The problem at this site is to cover a long strip of greasy helix faces, rich in leucine, isoleucine and valine, while accommodating the charged side chains scattered along it. The target is an ArsR family transcriptional regulator from a Candidatus Aenigmatarchaeota archaeon, and the binder is a 93-residue minibinder with two helices.

Target sequence: MEEEKSLRVLNDLFSRVARSLGYSSVHGKIIGVLLLEGREMSLQELARATGYSPASISLSLDLLEVLGLVKKVRRSGDRKLYVKLEGDVLDVLRHAILAKVKQNIAATLLELERYKMSKNAKIKRAANVLEKELKRLRNYVDKLAEVEVPRD

Starting binder: DDRDEDDERFDDDDRRERRRREKRDLFEDFEENLDDILEFVEEILRKFGSDSDSDSGSDDDEEERDLLKFLQNKLVDKLFDKFSFLFKIVFFP

Co-folded model of the target and the binder:
Amino acid sequence: MEEEKSLRVLNDLFSRVARSLGYSSVHGKIIGVLLLEGREMSLQELARATGYSPASISLSLDLLEVLGLVKKVRRSGDRKLYVKLEGDVLDVLRHAILAKVKQNIAATLLELERYKMSKNAKIKRAANVLEKELKRLRNYVDKLAEVEVPRD
Amino acid sequence: DDRDEDDERFDDDDRRERRRREKRDLFEDFEENLDDILEFVEEILRKFGSDSDSDSGSDDDEEERDLLKFLQNKLVDKLFDKFSFLFKIVFFP
Repeated sequence: MEEEKSLRVLNDLFSRVARSLGYSSVHGKIIGVLLLEGREMSLQELARATGYSPASISLSLDLLEVLGLVKKVRRSGDRKLYVKLEGDVLDVLRHAILAKVKQNIAATLLELERYKMSKNAKIKRAANVLEKELKRLRNYVDKLAEVEVPRD
Repeated sequence: DDRDEDDERFDDDDRRERRRREKRDLFEDFEENLDDILEFVEEILRKFGSDSDSDSGSDDDEEERDLLKFLQNKLVDKLFDKFSFLFKIVFFP
């Protein structure tokens, strides 16, 4: 029960990240399922796991393959098409998540500009403090995006 | 040949360990900064909420309400509630 809740949260996360990057929720769900299963999956397995039609899965896989996130594989003696994760998917997700956080910080800083011009001294002061702290947070986000740790 | 490989691994292990500590320290500093921001936002929410006993819909009161909504939507809902889980996935798979 807690594992199913955690899996559902992860799938929602991947769908939101995909939409934030300009992809569909189908793309995010395919990546999430492949990451959770940890194996090659057929088109029919992906359709069942994601709830999308095989046609939608096939189109989405074409884009993901062009982006270098998945690889289409055929097994000897099997006519089915299988798909696996390609490259460092976690590194792609890391950069995507940090980019989204940075985008949210930037949007928040832009919205704060009107409050920095407020005639109300309490509002003006609060906006200036928040701006300073958000810029500090942005610097940490930038540094986190640059740190690489070998998995071995 | 084991000695040559062990010597190279010692240098690589030290570098990897420093990077792990650097990543952990950055993540802790990031979380501390988020907590500081959250505490400041909660102080603002308390101060502006308690000041409005009365209220006429003056321009100052409306602007205060706009700021409070902005803080709740942008900082609390989007930065704090969503991103702690995301950082777990990114940095501690």

All structures here are computer models, and the effects on binding are predicted from them rather than measured. Each variant is compared with the template, the best design so far. Edited residues are always the binder's, and the residues they touch are the target's.

## Variant 1

The edits are serine in place of Asn33, aspartate in place of Glu64, serine in place of Asp66 and tyrosine in place of Leu67. Asn33 hydrogen-bonds to target Glu133 and the Leu137 backbone; the others lie by target Tyr115 or Ile123. This variant seems, in prediction, to bind less strongly than the template. No reliable pose emerges, so the cause is unclear.

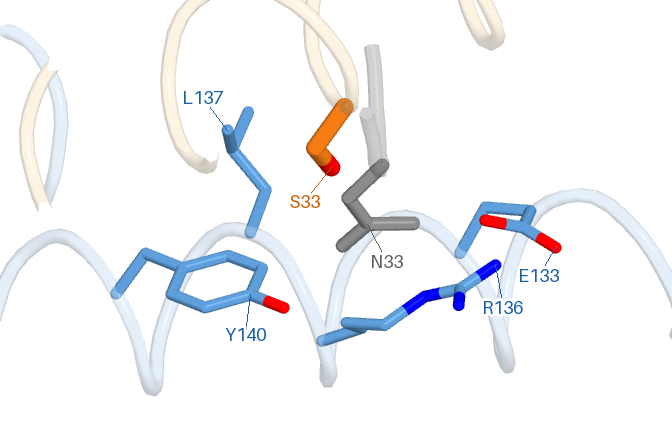
Serine (orange) in place of Asn33 (gray), with target Glu133, Arg136, Leu137 and Tyr140 (blue). Each close-up shows one of several predicted models, with close polar atoms joined by dashes; a bond that most other predictions lack is treated as absent in the text.

## Variant 2

Here we have lysine in place of Arg16, glutamate in place of both Arg19 and Leu67, and proline in place of Ile89. The old residues respectively touch target Pro150, graze Val147, meet Tyr115 and Ile123, and rest on Leu13. For predicted binding, the set is highly detrimental. Placement is uncertain, but a charge at a greasy contact and a helix-breaking proline are both suspects.

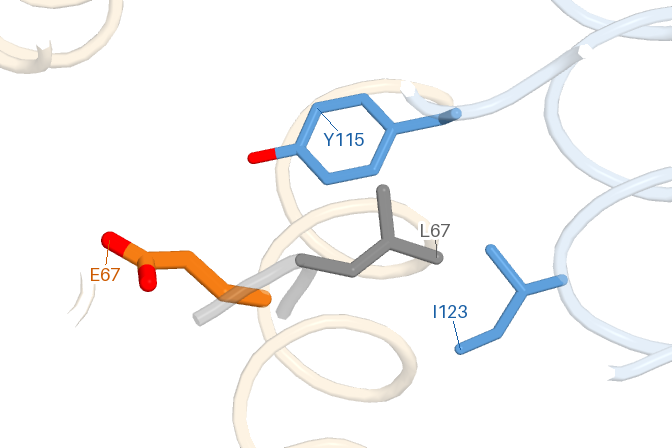
Glutamate in place of Leu67, with target Tyr115 and Ile123.

## Variant 3

The sole edit is histidine in place of Glu64, which rests against target Ile123. It renders the binder far less potent in prediction, with no trustworthy pose. That contact hardly explains the drop, though losing a negative charge near target Lys122 may matter.

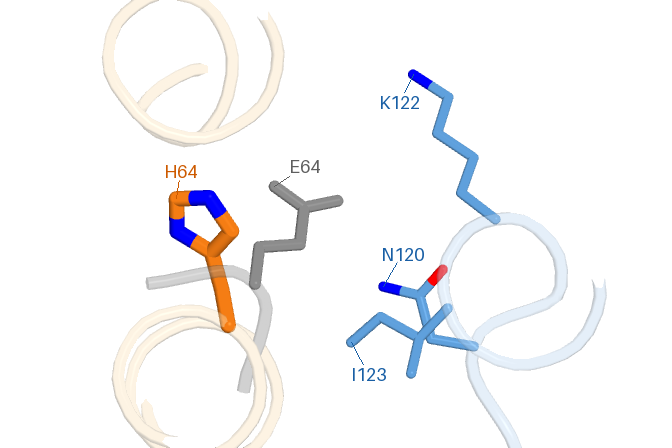
Histidine in place of Glu64, with target Asn120, Lys122 and Ile123.

## Variant 4

This combines tyrosine in place of Leu26, alanine in place of both Glu63 and Asp66, and threonine in place of Phe87. Leu26 contacts target Tyr140, Lys143 and Leu144, Glu63 hydrogen-bonds to Ser118, Asp66 grazes Tyr115, and Phe87 covers Leu98 and Val101. The binder is expected to be much less able to bind. No convincing complex forms, perhaps because several contacts are disturbed together.

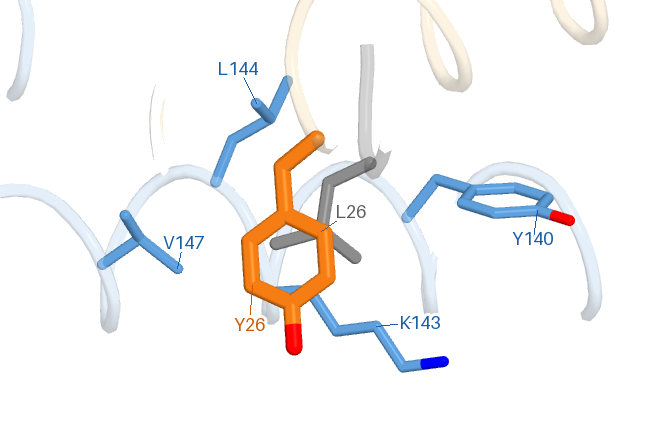
Tyrosine in place of Leu26, with target Tyr140, Lys143, Leu144 and Val147.

## Variant 5

Next come histidine in place of Arg19, which skims target Val147 and Glu148, and alanine in place of Lys82, which has no regular partner. Predicted binding appears much weaker than the template's. The pose is unresolved, and such sparse contacts don't explain why.

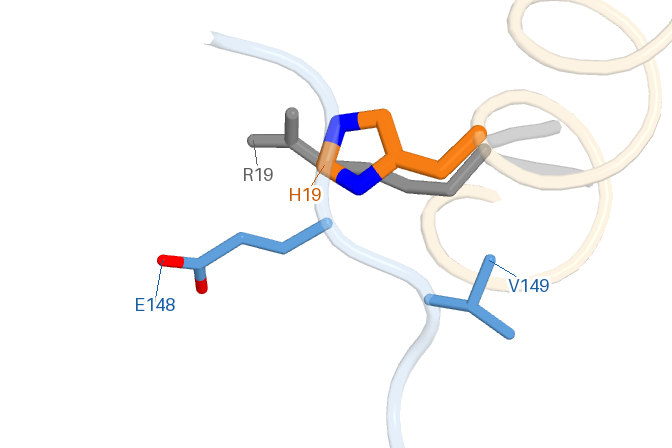
Histidine in place of Arg19, with target Glu148 and Val149.

## Variant 6

The edits are threonine in place of Arg19, aspartate in place of Arg20, valine in place of Phe40 and isoleucine in place of Phe48. The arginines lie along target Val147 to Val149, Phe40 covers Ala126, Val129 and Leu130, and Phe48 meets Lys122 and Ile123. Together they are severely detrimental to modelled binding. There is no dependable pose, but shrinking both rings plausibly uncovers nonpolar surface.

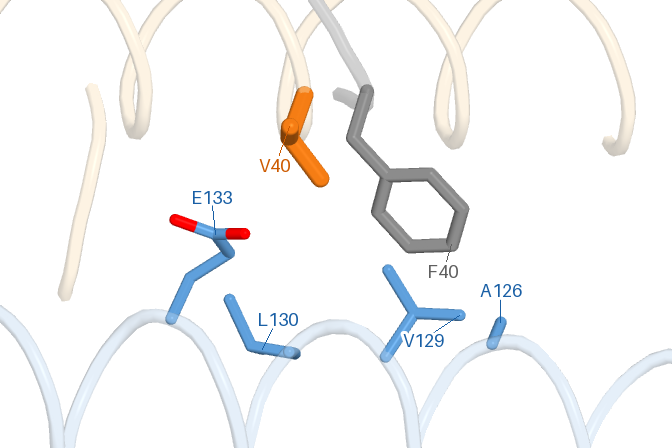
Valine in place of Phe40, with target Ala126, Val129, Leu130 and Glu133.

## Variant 7

This has leucine in place of Arg16, which touches target Pro150, and phenylalanine in place of Leu86, which touches Ile97. The pair is predicted to make the binder less potent. Without a settled pose, crowding by the new ring is only a guess.

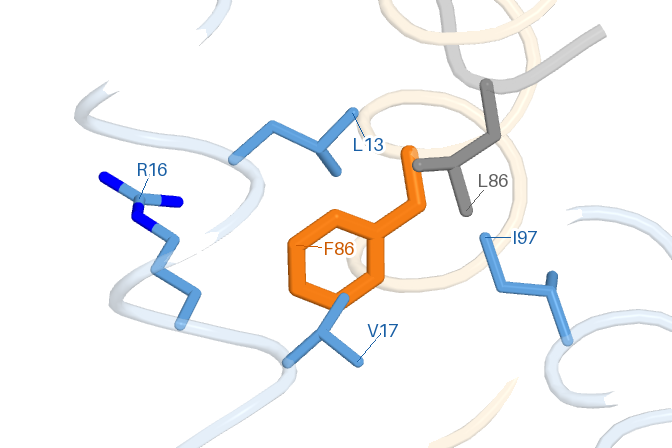
Phenylalanine in place of Leu86, with target Leu13, Arg16, Val17 and Ile97.

## Variant 8

Now take methionine in place of Phe30 and isoleucine in place of Leu75. Phe30 lies against target Leu137, Tyr140, Val141 and Leu144, and Leu75 against Leu130. The prediction leaves this binder better able to bind, so it becomes the template.

Met30 keeps those partners except Val141, and Ile75 still meets Leu130. Elsewhere, binder Arg16 pairs with target Asp152 and binder Asp66 hydrogen-bonds to target Tyr115, while contacts with target Leu13 fade. Flexible methionine may let the helices settle better, although neither edit is tested alone.

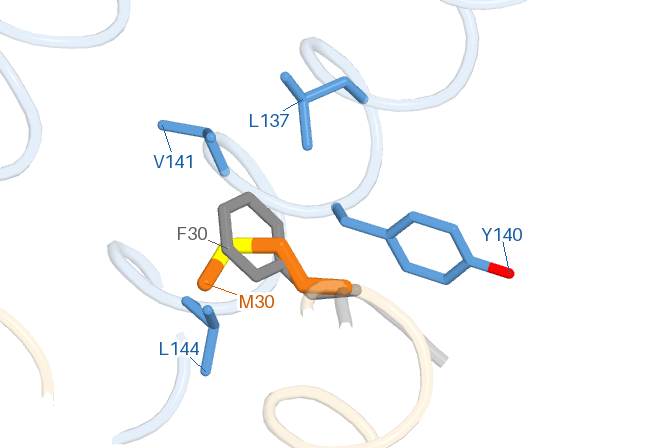
Methionine in place of Phe30, with target Leu137, Tyr140, Val141 and Leu144.

## Variant 9

This carries threonine in place of Ile37, lysine in place of both Glu63 and Glu64, and tyrosine in place of Phe70. Ile37 touches target Glu133 and Leu137, both glutamates touch Ile123, and Phe70 spans Thr108, Glu111, Leu112 and Tyr115. The variant looks far weaker in predicted binding. It finds no clear pose; repulsion between the new lysines and target Lys122 is one possibility.

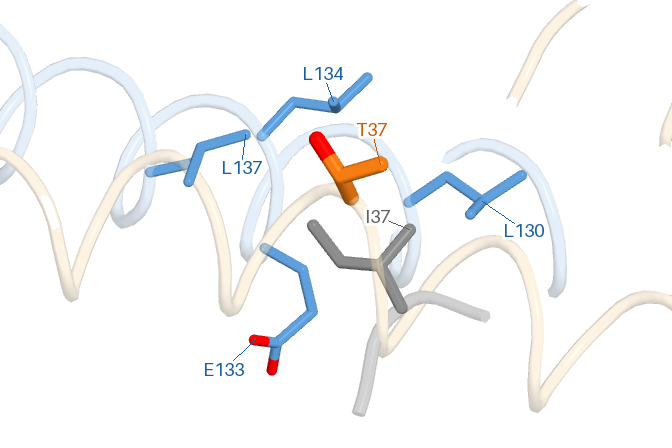
Threonine in place of Ile37, laid onto the template's pose, with target Leu130, Glu133, Leu134 and Leu137.

## Variant 10

The edits are isoleucine in place of Asn33, leucine in place of Ile37, alanine in place of Ser54 and leucine in place of Phe85. Asn33 and Ile37 both contact target Glu133 and Leu137; the other two currently lack steady partners. For predicted binding the combination is beneficial, and all four carry forward.

Ile33 gives up the hydrogen bonds but still lies against target Arg136, Leu137 and Tyr140, where a nonpolar side chain may fit better. Leu37 keeps only Glu133, Ala54 stays clear, and Leu85 reaches target Arg16 and Val17. Binder Asp81 also gains a salt bridge to target Arg16, so the credit cannot be assigned.

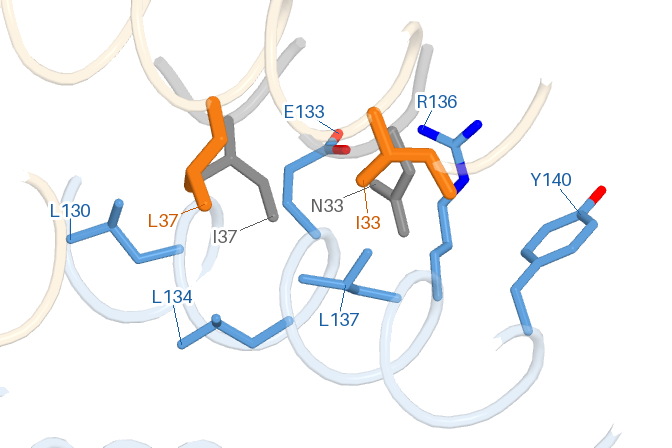
Isoleucine in place of Asn33 and leucine in place of Ile37, with target Glu133, Arg136, Leu137 and Tyr140.

## Variant 11

Here it is lysine in place of Arg20, now without a stable contact, and alanine in place of Ile89, which nestles against target Phe14, Arg94 and Ile97. These render the binder much less potent in the model. No firm pose results, but alanine is probably too small to fill that patch.

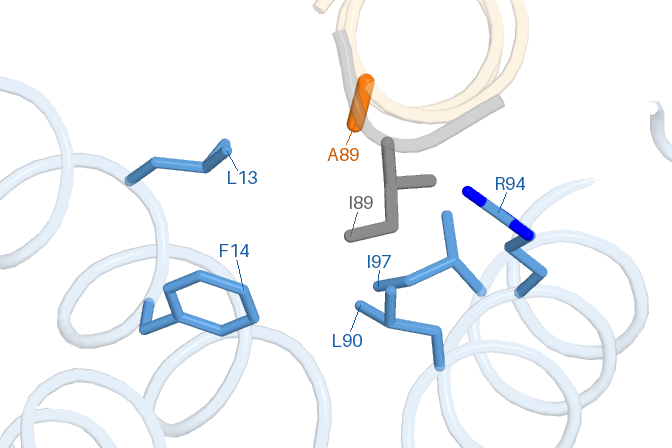
Alanine in place of Ile89, laid onto the template's pose, with target Phe14, Arg94 and Ile97.

## Variant 12

The only edit is methionine in place of Pro93, the terminal residue, which has no lasting target contact. It is expected to leave the binder better able to bind, and joins the template. Met93 has no steady partner either, but binder Leu85 gains target Ile97 while binder Lys82 loses target Ser20. The benefit may be indirect, through a freer chain end.

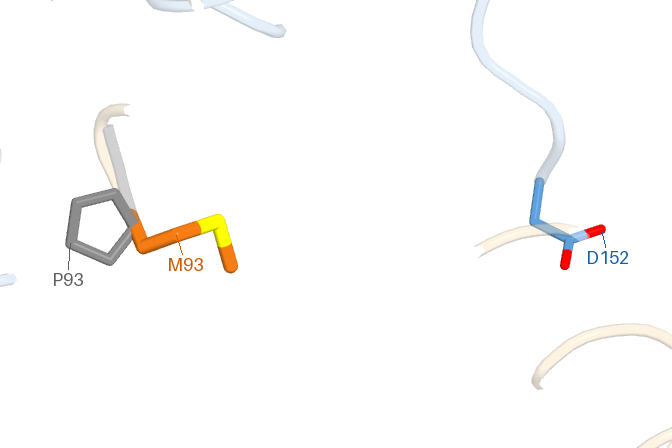
Methionine in place of Pro93, with target Asp152.

## Variant 13

This has lysine in place of Arg16, phenylalanine in place of Leu67, tyrosine in place of Phe70 and alanine in place of Lys88. Binder Arg16 is now unengaged, Leu67 and Phe70 share target Tyr115, and Lys88 touches Leu13 near the target's Arg16. The variant seems to bind less strongly in the model.

Phe67 adds target Ala126, and Ala88 removes a like-charge pairing. Tyr70 hydrogen-bonds to target Glu111 but loses Thr108 and Leu112, suggesting that the new bond may not repay the lost packing.

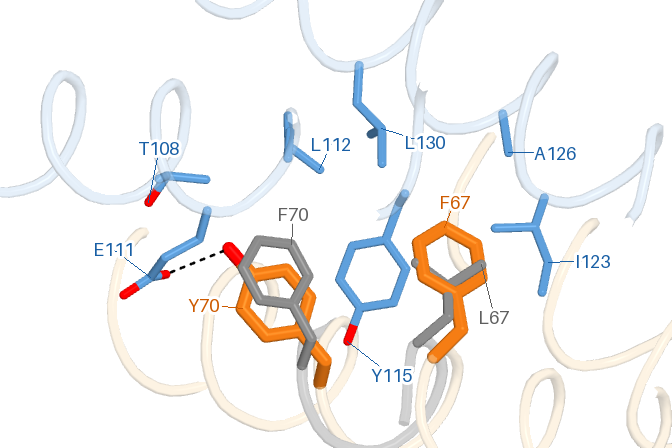
Tyrosine in place of Phe70 and phenylalanine in place of Leu67, with target Glu111, Leu112, Tyr115 and Ile123.

## Variant 14

Consider glutamate in place of Asp12, which has no steady contact, and asparagine in place of Asp60, which brushes target Asn120. For predicted binding these are about neutral, and the template stays. Both positions remain peripheral, which probably explains it, although binder Asp51 loses its salt bridge to target Lys122.

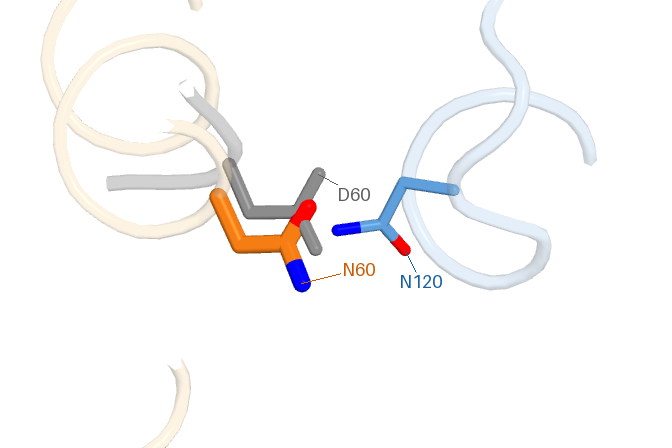
Asparagine in place of Asp60, with target Asn120.

## Variant 15

The edits are glutamate in place of Asp29, which leans on target Tyr140, and asparagine in place of Leu79, which grazes Ile105, Leu134 and Leu137. They are predicted to render the binder far less potent. The pose is undetermined, but a polar amide may sit poorly in such greasy surroundings.

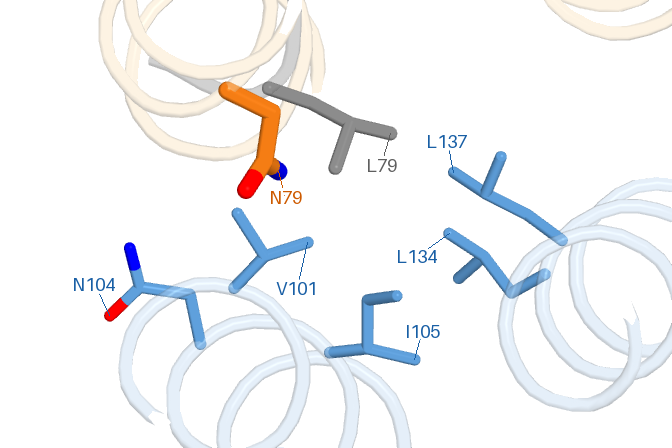
Asparagine in place of Leu79, with target Ile105, Leu134 and Leu137.

## Variant 16

This tests isoleucine in place of Glu22, which contacts target Val147. The binder is computed to be less able to bind. Ile22 touches target Pro150 instead, and neighboring binder Lys23 loses target Leu144, Val147 and its salt bridge to Glu148. That loss probably outweighs the contacts gained elsewhere.

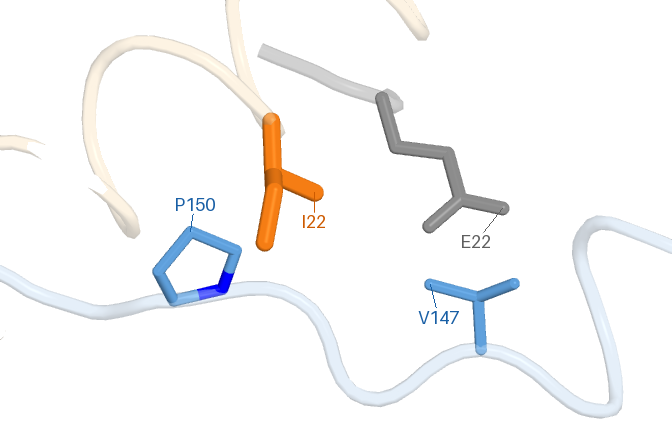
Isoleucine in place of Glu22, with target Val147 and Pro150.

## Variant 17

This pairs histidine in place of Glu64 with glycine in place of Lys82. Glu64 now hydrogen-bonds to target Asn120, forms a salt bridge with Lys122 and touches Ile123; Lys82 skims Val101 and its surroundings. Modelled binding appears weaker than the template's.

His64 keeps Asn120 and Ile123 but loses the salt bridge, which fits variant 3 in suggesting that the charge matters. Glycine may also loosen the helix, as binder Leu85 and Leu86 lose some packing.

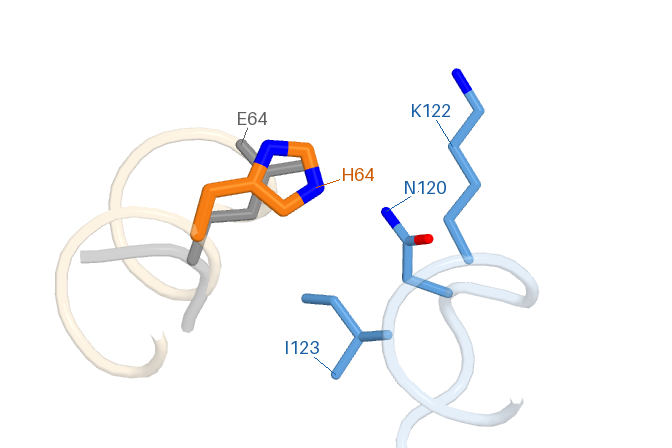
Histidine in place of Glu64, with target Asn120, Lys122 and Ile123.

## Variant 18

The edits are isoleucine in place of Phe48, tyrosine in place of Glu64, serine in place of Leu79 and histidine in place of Phe83. The first two contact target Lys122 and Ile123, Leu79 grazes Leu134, and Phe83 bridges Val101, Ile105, Leu137 and Val141. For predicted binding, the set is strongly detrimental. No credible pose appears; likely contributors are the lost charge and two polar side chains facing a hydrophobic patch.

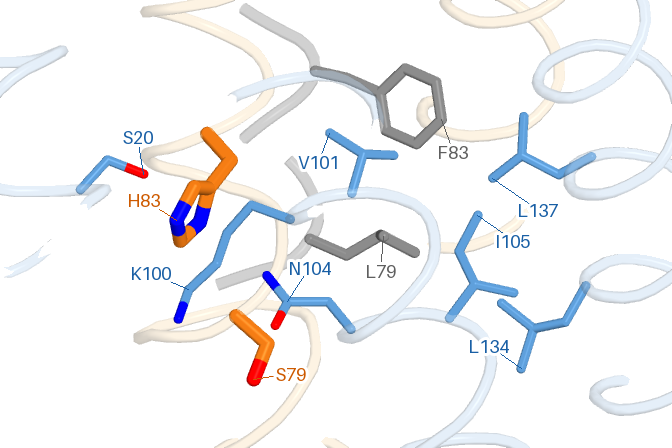
Histidine in place of Phe83 and serine in place of Leu79, laid onto the template's pose, with target Val101, Ile105 and Leu137.

## What the predictions favor

The best design is variant 12, which also carries the edits from variants 8 and 10. Its predicted binding is far better than the starting design's, and its interface is modelled with confidence.

Final binder: DDRDEDDERFDDDDRRERRRREKRDLFEDMEEILDDLLEFVEEILRKFGSDSDADSGSDDDEEERDLLKFLQNKIVDKLFDKFSLLFKIVFFM

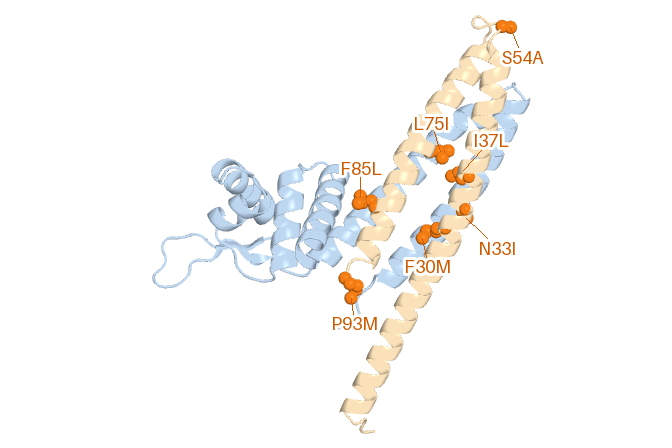
The final complex, with the target pale blue, the binder pale orange and changed side chains as orange spheres.

The predictions favor a continuous nonpolar face. On the binder's first helix, Leu26, Met30 and Ile33 follow the target from Leu144 to Leu137, and the rings of Phe40 and Phe48 cover the stretch from Leu130 to Lys122. On the second, Leu67 and Phe70 flank target Tyr115, Phe83 spans two target helices, and the aliphatic Leu85, Leu86 and Ile89 surround target Ile97.

Around that face, they favor complementary charges: binder Glu64 with target Lys122, Lys23 with Glu148, Lys74 with Glu111, and Asp81 with Arg16.

They disfavor histidine at binder position 64 and isoleucine at 22, each tested alone. Smaller side chains at 40, 48 and 89, polar ones at 79 and 83, and tyrosine at 70 also look best avoided, though that evidence comes only from combined edits.